Computed effects of substitutions in a three-helix minibinder against an ecdysozoan ribosomal protein

The target is a ribosomal protein from Ecdysozoa, shown here as a chain that may be one domain of it.

Target sequence: MKVCVLGDQQHCDEANTCGIPCMNADDLKKLNKNKKLIKKLAKGYDAFLASEALIKQIPRILGPGLNKAGKFPSVVSHSESLAAKVEEIRSTIKFQMKKVSAYRIIRH

Starting binder, 70 residues: MSEEARRELQRKEVKEFMDAAIKAAKSEEARRDLRRSKRRELEAVRNGISKLELEYMLESTREMLAEDAQ

The predicted pose of the binder on its target:
């Protein structure tokens, strides 16, 4: 179960400390909306988290590719622990049922 | 307004937006992508989605249409 953080500076720093994969806005912009690279990104991870500060920009930076893959990001705030949020997502997907609800994170 | 009424209004708004997007699409590939997205978005609304996540999905739909128009 692999999760990638699409994060602002603070979330990327936290992700690096916890050993969670992360990409900042500059990393995403380097993909230059290349459909092949964005499809590869989407296939490389089971779920995405996005900082509140970044989530509104991501559709313009990446285009529609994550949504086409059915992997739109869940939002994370600075009041939440990234490690705890990642573990919630892992537990929800592992338990898995589109209809069984972990209300907070089942919306991939 | 109750939480149930709020979710129902939100669901109706999402359905109307996505139906308009499907109608505006020029290619069958785009319409297929939009129908799949509509299904996921309505499911997400039913399960309780944040405003920011909904806005992401709607903006991503606009990007699908922009790409289709190329």
């Amino acid at each position: 179960m692999k999760v990638c953080v699409l994060g602002d500076q603070q979330h990327c720093d936290e992700a690096n400390t916890c050993g969670i994969p992360c990409m900042n806005a500059d990393d995403l912009k380097k993909l230059n909306k290349n459909k092949k690279l964005i499809k590869k990104l989407a296939k490389g991870y089971d779920a995405f988290l996005a900082s509140e500060a970044l989530i509104k920009q991501i559709p313009r930076i990446l285009g529609p590719g994550l949504n086409k893959a059915g992997k739109f990001p869940s939002v994370v705030s600075h009041s939440e622990s990234l490690a705890a949020k990642v573990e919630e997502i892992r537990s929800t997907i592992k338990f898995q049922m589109k209809k069984v609800s972990a209300y907070r994170i089942i919306r991939h | 307004m109750s939480e149930e009424a709020r979710r129902e209004l939100q669901r109706k708004e999402v359905k109307e937006f996505m139906d308009a997007a499907i109608k505006a699409a020029k290619s069958e590939e785009a319409r297929r992508d939009l129908r799949r997205s509509k299904r996921r978005e309505l499911e997400a609304v039913r399960n309780g989605i944040s405003k920011l996540e909904l806005e992401y999905m709607l903006e991503s739909t606009r990007e699908m249409l922009a790409e289709d128009a190329q």

No binding was measured: the structures, contacts and changes in affinity reported here are all computational predictions.

1. The first candidate carries S37E, a substitution in helix 2 of the binder. In the S37E variant, predicted recognition of the target is poorer, by a plain margin. Ser37 hydrogen-bonds to the target's Asn67 in the starting design, and Glu37 keeps that bond. The binder's Tyr56 also gains a hydrogen bond to Asn67. The losses fall elsewhere in helix 3: Leu52 no longer touches the target's Ile55 and Lys56, and Met64 leaves Asn67. A likely reason is that the longer, charged side chain fits less easily where a small serine sat, at the expense of nonpolar contacts nearby. The starting design remains the best design so far.

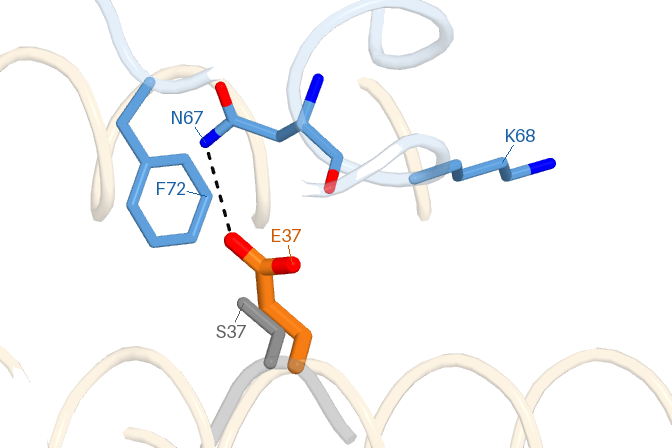
Close-up of S37E, with the old side chain in gray, the new one in orange and the target's Asn67, Lys68 and Phe72 in blue. The close-ups each come from a single predicted structure, whose polar contacts are dashed; the discussion ignores those that don't recur across predictions.

2. The next candidate combines S37H + L52M, one substitution in helix 2 and one in helix 3. After S37H + L52M, the predicted affinity for the target is much lower. His37 keeps the hydrogen bond to the target's Asn67 and adds contact with it. At position 52, leucine lies against the target's Glu52, Ile55 and Lys56, whereas Met52 keeps only Glu52 and picks up Val75. The binder's Glu53 also loses its contact with Ser74. The lost contact with Ile55 may matter, since it joins two nonpolar side chains, but the pair was tested together and neither substitution can be blamed alone. The starting design is retained.

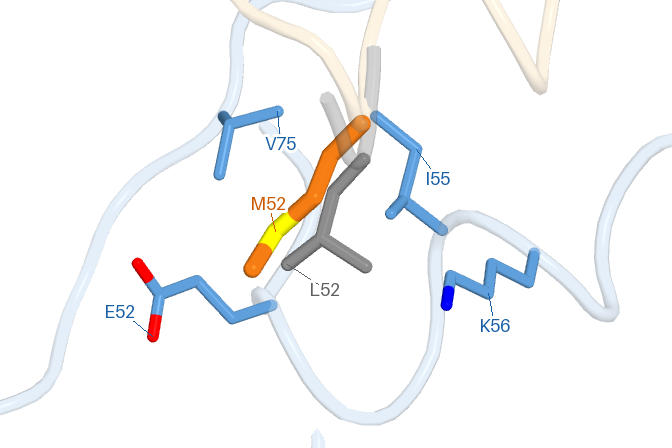
Close-up of L52M, with the old side chain in gray, the new one in orange and the target's Glu52, Ile55, Lys56 and Val75 in blue.

3. This candidate joins R40E in helix 2 to Y56R in helix 3. The R40E + Y56R variant's predicted binding to the target underperforms the best design so far by a large margin. Before the change, Arg40 hydrogen-bonds to the backbone of the target's Asn67 and touches Gly70, while Tyr56 lies among Ile55, Ile58, Pro59, Phe72 and Pro73. The model settles on no reliable placement for the variant, so no new contacts can be read. Arginine probably suits the mostly nonpolar surroundings of position 56 poorly because it is charged, although the share due to R40E is unknown. Neither substitution is carried forward.

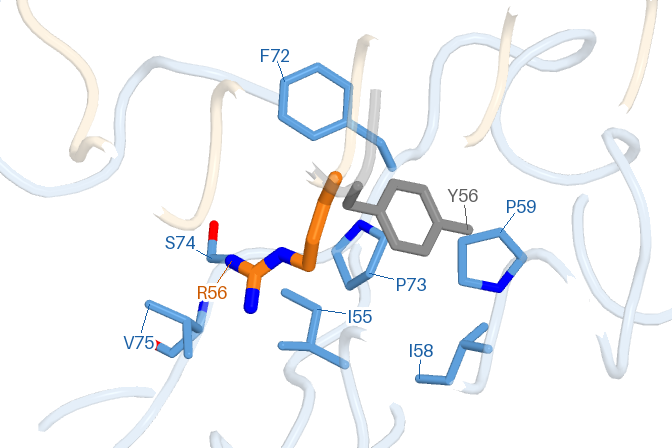
Close-up of Y56R laid onto the earlier design's pose, with the old side chain in gray, the new one in orange and the target's Ile55, Ile58, Pro59, Phe72, Pro73, Ser74 and Val75 in blue.

4. G48E places a glutamate in the loop between helices 2 and 3 of the binder. Introducing G48E into the binder greatly lowers its predicted affinity for the target. Gly48 has no steady contact with the target in the best design so far, and the variant yields no dependable pose from which to read new ones. The contacts therefore do not explain the result. The glycine stays.

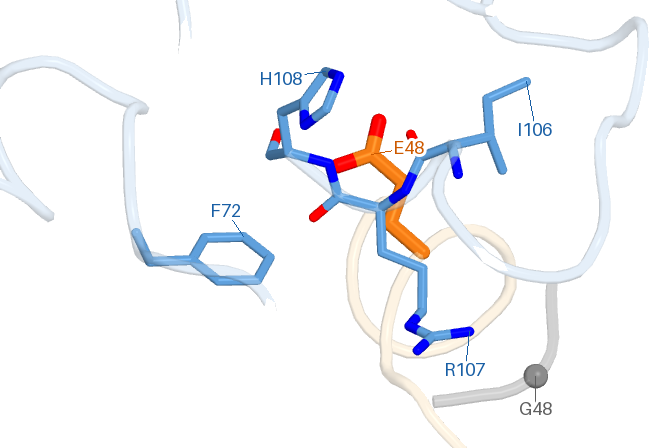
Close-up of G48E laid onto the earlier design's pose, with the old residue in gray, the new side chain in orange and the target's Phe72, Ile106, Arg107 and His108 in blue.

5. E63D shortens an acidic side chain in helix 3 while keeping its charge. Following E63D, the binder–target complex shows impaired binding in the prediction, by a plain margin. Glu63 forms a salt bridge with the target's Lys33 and touches Pro59, Gly63 and Pro64; Asp63 keeps only Pro64. Arg36 gains contacts with the target's Ala69 and Gly70, and Arg40 gains Phe72, but Arg40 loses its hydrogen bond to the backbone of Asn67. Met64 also leaves Asn67, and Glu67 leaves Lys35. Aspartate has the right charge for Lys33 but is probably too short to hold the salt bridge here. Glu63 is kept.

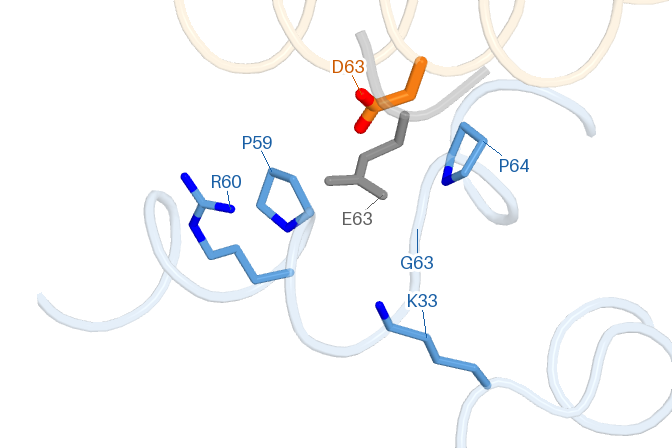
Close-up of E63D, with the old side chain in gray, the new one in orange and the target's Lys33, Pro59, Arg60, Gly63 and Pro64 in blue.

6. The candidate N47Y + L52H changes the end of helix 2 and the early part of helix 3. The N47Y + L52H variant is predicted to show much weaker binding than the best design so far. Asn47 makes no steady contact with the target, whereas Leu52 touches Glu52, Ile55 and Lys56. The variant's pose is too uncertain to show what replaces them. Histidine is more polar than leucine and may be a poorer partner for Ile55, but N47Y was present too, and the two effects cannot be separated. The starting design still stands.

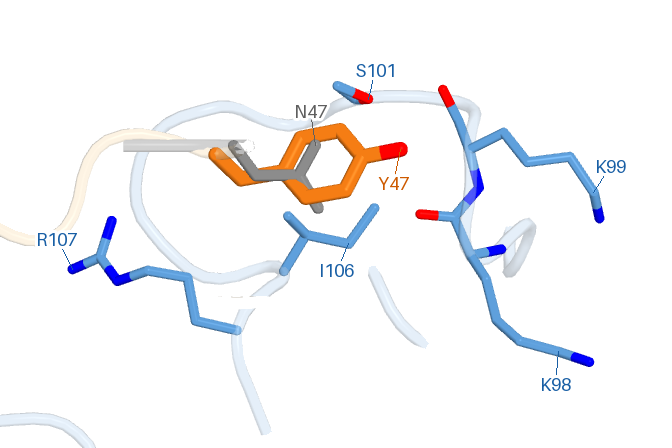
Close-up of N47Y laid onto the earlier design's pose, with the old side chain in gray, the new one in orange and the target's Lys98, Lys99, Ser101, Ile106 and Arg107 in blue.

7. S37P returns to the helix 2 position seen in the first two candidates. In the S37P variant, predicted recognition of the target is plainly poorer. Pro37 still touches the target's Asn67, but the hydrogen bond made by Ser37 is gone. The whole pose shifts: Arg40 loses its hydrogen bond to the backbone of Asn67, Ser60 loses its own bond to Asn67, and Leu52 leaves Lys56. Proline's side chain cannot hydrogen-bond, and proline tends to disturb helices, which may account for the spread of losses. Ser37 is kept.

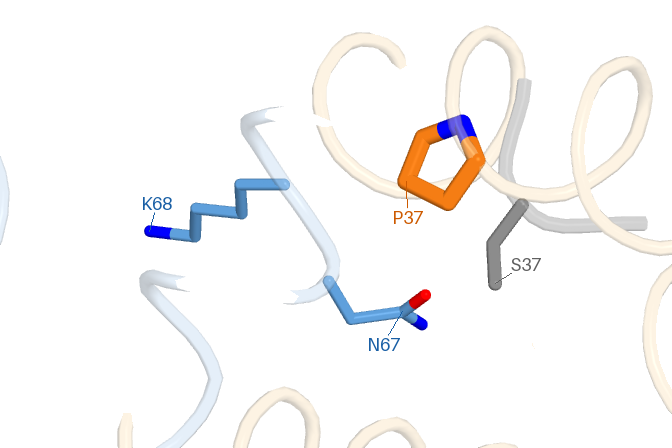
Close-up of S37P, with the old side chain in gray, the new one in orange and the target's Asn67 and Lys68 in blue.

8. R40N replaces a long, positively charged side chain in helix 2 with a short, neutral one. After R40N, the predicted affinity for the target is much higher. Arg40's hydrogen bond to the backbone of the target's Asn67 disappears, but Asn40 keeps the contact with Gly70 and adds Phe72. Nearby, Glu41 gains a hydrogen bond to Asn67 and a contact with Phe72, and the backbone of Met57 hydrogen-bonds to Asn67. Removing a positive charge near the target's Lys68 and Lys71 may also ease repulsion. R40N is carried forward, and the design containing it becomes the best design so far.

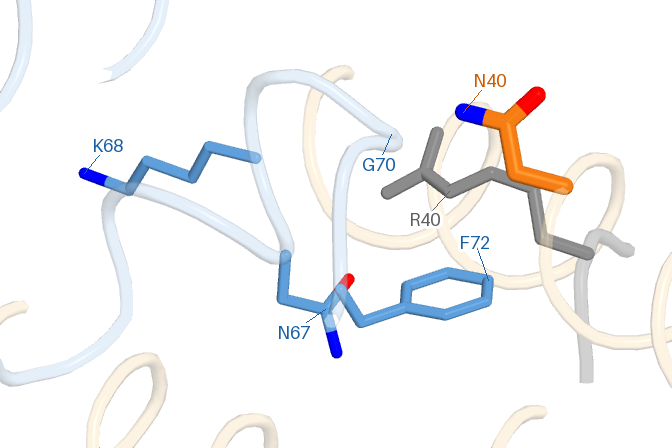
Close-up of R40N, with the old side chain in gray, the new one in orange and the target's Asn67, Lys68, Gly70 and Phe72 in blue.

9. L52Y, built on the R40N design, tests an aromatic residue at position 52 of helix 3. The L52Y variant's predicted binding to the target plainly underperforms the best design so far. Tyr52 keeps all of leucine's contacts, with Glu52, Ile55 and Lys56, and adds Val75. The cost appears elsewhere: Asn40 and Glu41 both leave the target's Phe72, and the backbone of Met57 loses its hydrogen bond to Asn67. The bulkier ring may be accommodated only by a small rearrangement that weakens this second region. Leu52 stays.

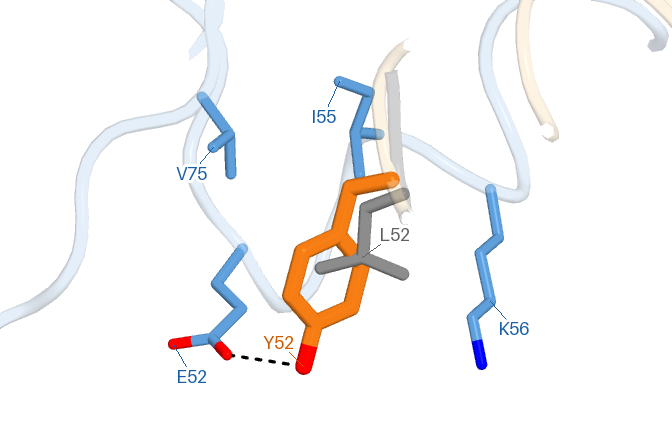
Close-up of L52Y, with the old side chain in gray, the new one in orange and the target's Glu52, Ile55, Lys56 and Val75 in blue.

10. S60R puts a large, charged side chain in the middle of helix 3. Introducing S60R into the binder sharply lowers its predicted affinity for the target. Ser60 hydrogen-bonds to the target's Asn67 and rests against it. With Arg60 the model gives no trustworthy pose, so the fate of that bond is unknown. Arginine is probably too large for a place where serine sits directly against the target. Ser60 is retained.

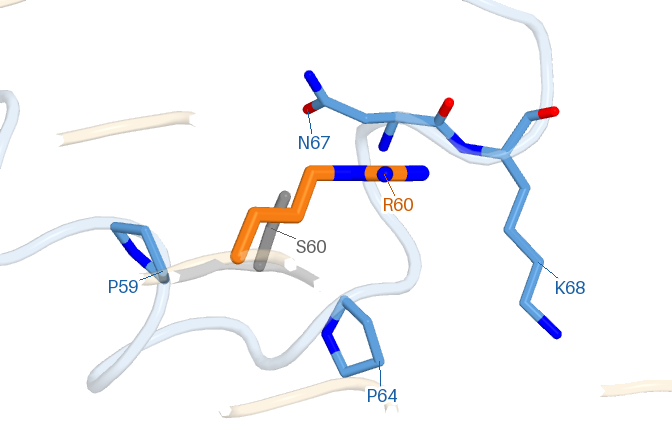
Close-up of S60R, with the old side chain in gray, the new one in orange and the target's Pro59, Pro64, Asn67 and Lys68 in blue.

11. M57S exchanges a nonpolar side chain in helix 3 for a small polar one. Following M57S, the binder–target complex shows severely impaired binding in the prediction. Met57 touches the target's Phe72, and its backbone hydrogen-bonds to Asn67. Ser57 retains only a marginal contact with Asn67. Asn40 also loses Gly70 and Phe72, and Glu41 loses its hydrogen bond to Asn67. Serine probably offers too little nonpolar surface to replace methionine beside Phe72. Met57 is kept.

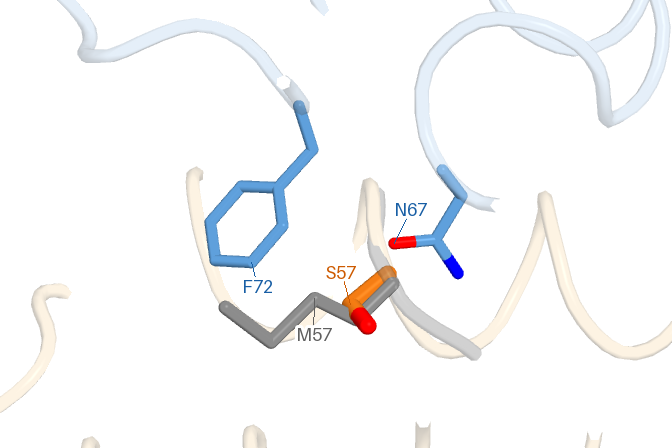
Close-up of M57S, with the old side chain in gray, the new one in orange and the target's Asn67 and Phe72 in blue.

12. M64V trims a nonpolar side chain further along helix 3. The M64V variant is expected to show much weaker binding than the best design so far. Met64 spans the target's Pro64, Asn67 and Lys68, while Val64 reaches only Pro64. There are gains in the model: Glu29 forms a salt bridge with Lys35, and Asp33 and Arg36 touch Lys68. Against them, Ser37 loses its hydrogen bond to Asn67, Asn40 leaves Phe72, and Leu52 leaves Lys56. Valine is nonpolar like methionine, so its shorter reach is the likelier problem. Met64 remains.

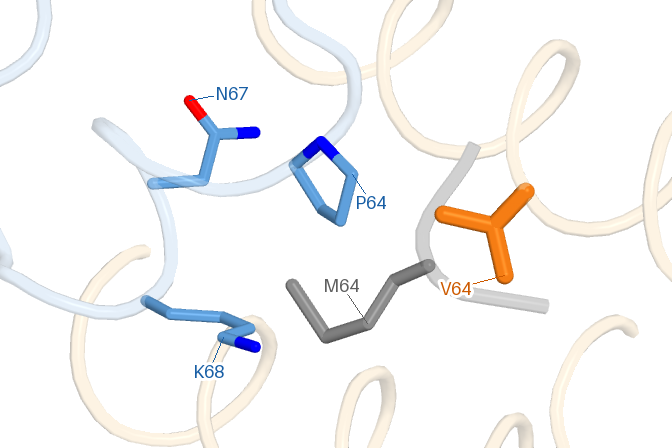
Close-up of M64V, with the old side chain in gray, the new one in orange and the target's Pro64, Asn67 and Lys68 in blue.

13. The candidate Y56W + E59D changes two neighbouring positions in helix 3. In the Y56W + E59D variant, predicted recognition of the target is plainly better. Trp56 keeps every contact of Tyr56, with Ile55, Ile58, Pro59, Phe72 and Pro73, and adds Leu66 and Asn67. Asp59 still touches Pro59, as Glu59 did. Two contacts are lost, Asn40 with Gly70 and Met57 with Phe72. Tryptophan's larger aromatic surface may help at position 56, but the substitutions were not tested apart, so the gain belongs to the pair. Both are carried forward alongside R40N in the new best design so far.

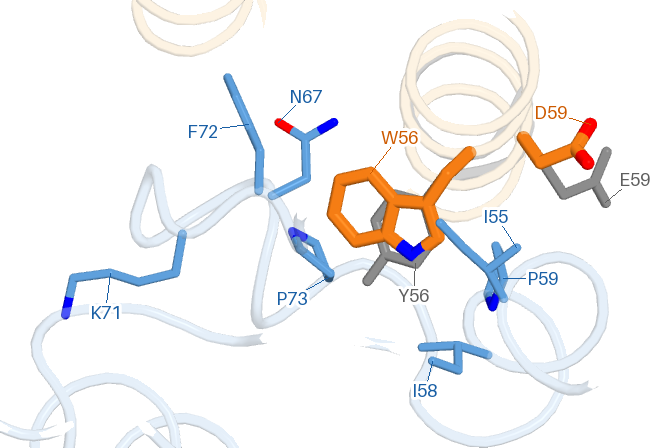
Close-up of Y56W + E59D, with the old side chains in gray, the new ones in orange and the target's Ile55, Ile58, Pro59, Asn67, Lys71, Phe72 and Pro73 in blue.

14. E63R reverses the charge at position 63 of helix 3. After E63R, the predicted affinity for the target is much lower. Glu63 holds a salt bridge with the target's Lys33 and touches Pro59, Gly63 and Pro64. No pose of the variant is reliable enough to show where Arg63 goes. An arginine cannot form a salt bridge with a lysine, and the two positive charges would be expected to repel. Glu63 stays.

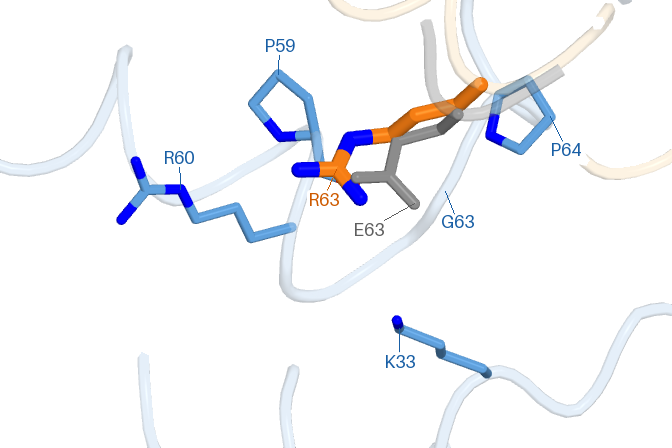
Close-up of E63R, with the old side chain in gray, the new one in orange and the target's Lys33, Pro59, Arg60, Gly63 and Pro64 in blue.

15. E63D appears again, now in the background of R40N + Y56W + E59D. The E63D variant's predicted binding to the target underperforms the best design so far by a large margin, wider than the plain one seen in the starting design. The contacts at risk are the same: the salt bridge with Lys33 and the contacts with Pro59, Gly63 and Pro64. This time the model finds no clear pose, so their loss cannot be traced individually. The shorter reach of aspartate remains a reasonable explanation, though the contacts do not show why the penalty grows. Glu63 is kept once more.

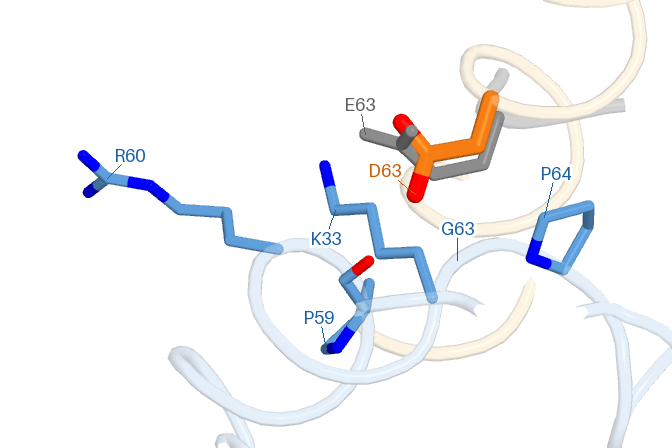
Close-up of E63D, with the old side chain in gray, the new one in orange and the target's Lys33, Pro59, Arg60, Gly63 and Pro64 in blue.

16. The candidate E53M + M64E alters two helix 3 positions, removing an acidic side chain at one and adding one at the other. Introducing E53M + M64E into the binder greatly lowers its predicted affinity for the target. Glu53 touches the target's Ser74 and Val75 and hydrogen-bonds to the backbone of Val75; Met64 lies against Pro64, Asn67 and Lys68. The variant has no well-defined pose. Methionine's side chain is a poor substitute for glutamate's in hydrogen bonding, which may contribute, but the two substitutions cannot be weighed separately. Neither is carried forward.

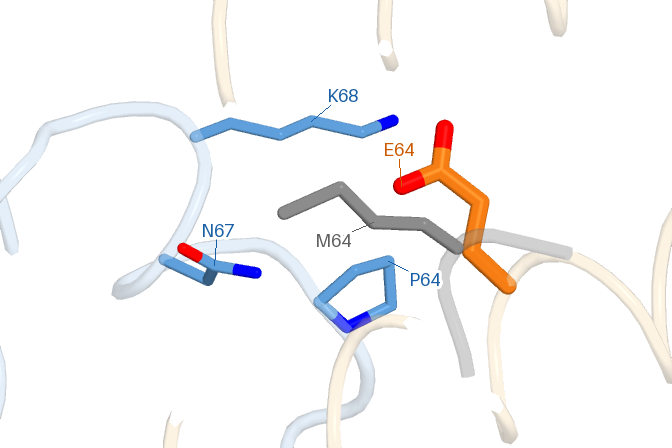
Close-up of M64E, with the old side chain in gray, the new one in orange and the target's Pro64, Asn67 and Lys68 in blue.

17. E41Q neutralizes an acidic side chain in helix 2 with little change in size. Following E41Q, the binder–target complex shows improved binding in the prediction, by a plain margin. Gln41 keeps the contact with the target's Phe72 but loses the hydrogen bond that Glu41 made to Asn67. Elsewhere, Arg36 gains a hydrogen bond to the backbone of Lys68, Met57 regains Phe72, and Ser60 adds Pro59. These gains may outweigh the lost bond, but the contacts do not show why removing the charge should produce them. E41Q is carried forward.

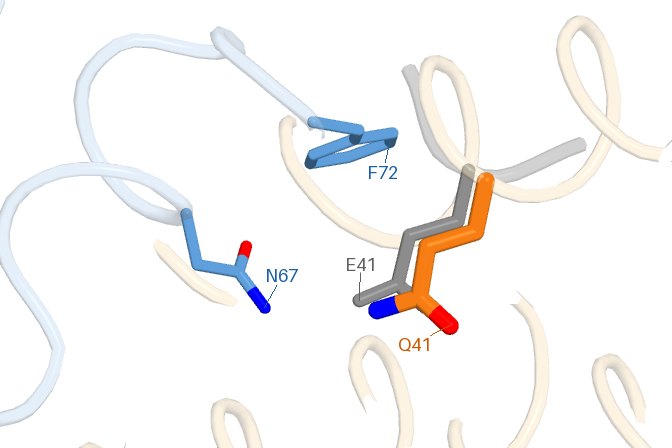
Close-up of E41Q, with the old side chain in gray, the new one in orange and the target's Asn67 and Phe72 in blue.

The overall best design combines R40N, E41Q, Y56W and E59D, and its predicted affinity is far higher than that of the starting binder.

Final binder: MSEEARRELQRKEVKEFMDAAIKAAKSEEARRDLRRSKRNQLEAVRNGISKLELEWMLDSTREMLAEDAQ

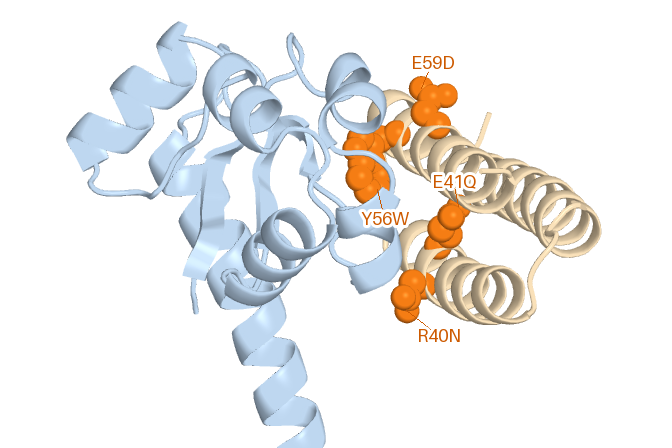
The whole final complex, with the target in pale blue, the binder in pale orange and the side chains that differ from the start shown as orange spheres.

Taken together, the predictions favor a binder that lays nonpolar side chains of helix 3 against the target and surrounds them with well-placed polar and acidic ones. Position 56 sits among Ile55, Ile58, Pro59, Leu66, Phe72 and Pro73 and calls for a large aromatic residue; tryptophan is favored over tyrosine, with the reservation that E59D came with it. Met57 serves Phe72, and Met64 needs its length to span Pro64, Asn67 and Lys68. Leu52 is favored over tyrosine beside Ile55 and Lys56, while methionine and histidine there were tried only alongside other changes.

Among the polar positions, Glu63 needs both its negative charge and its length to reach Lys33. Glu67, never varied, forms salt bridges with Lys35 and Lys68, and Glu53 bonds to the backbone of Val75. Ser37 and Ser60 are best left small and able to hydrogen-bond to Asn67. In helix 2, short, neutral asparagine at position 40 and neutral glutamine at position 41 are favored near Phe72.

The predictions advise against positive charge at position 63, a large charged side chain at position 60, proline at position 37, serine at position 57 and valine at position 64. They also advise against glutamate at loop position 48, although no contact explains why. A new contact at the altered residue is not enough by itself: L52Y gains one and still loses ground as contacts elsewhere give way.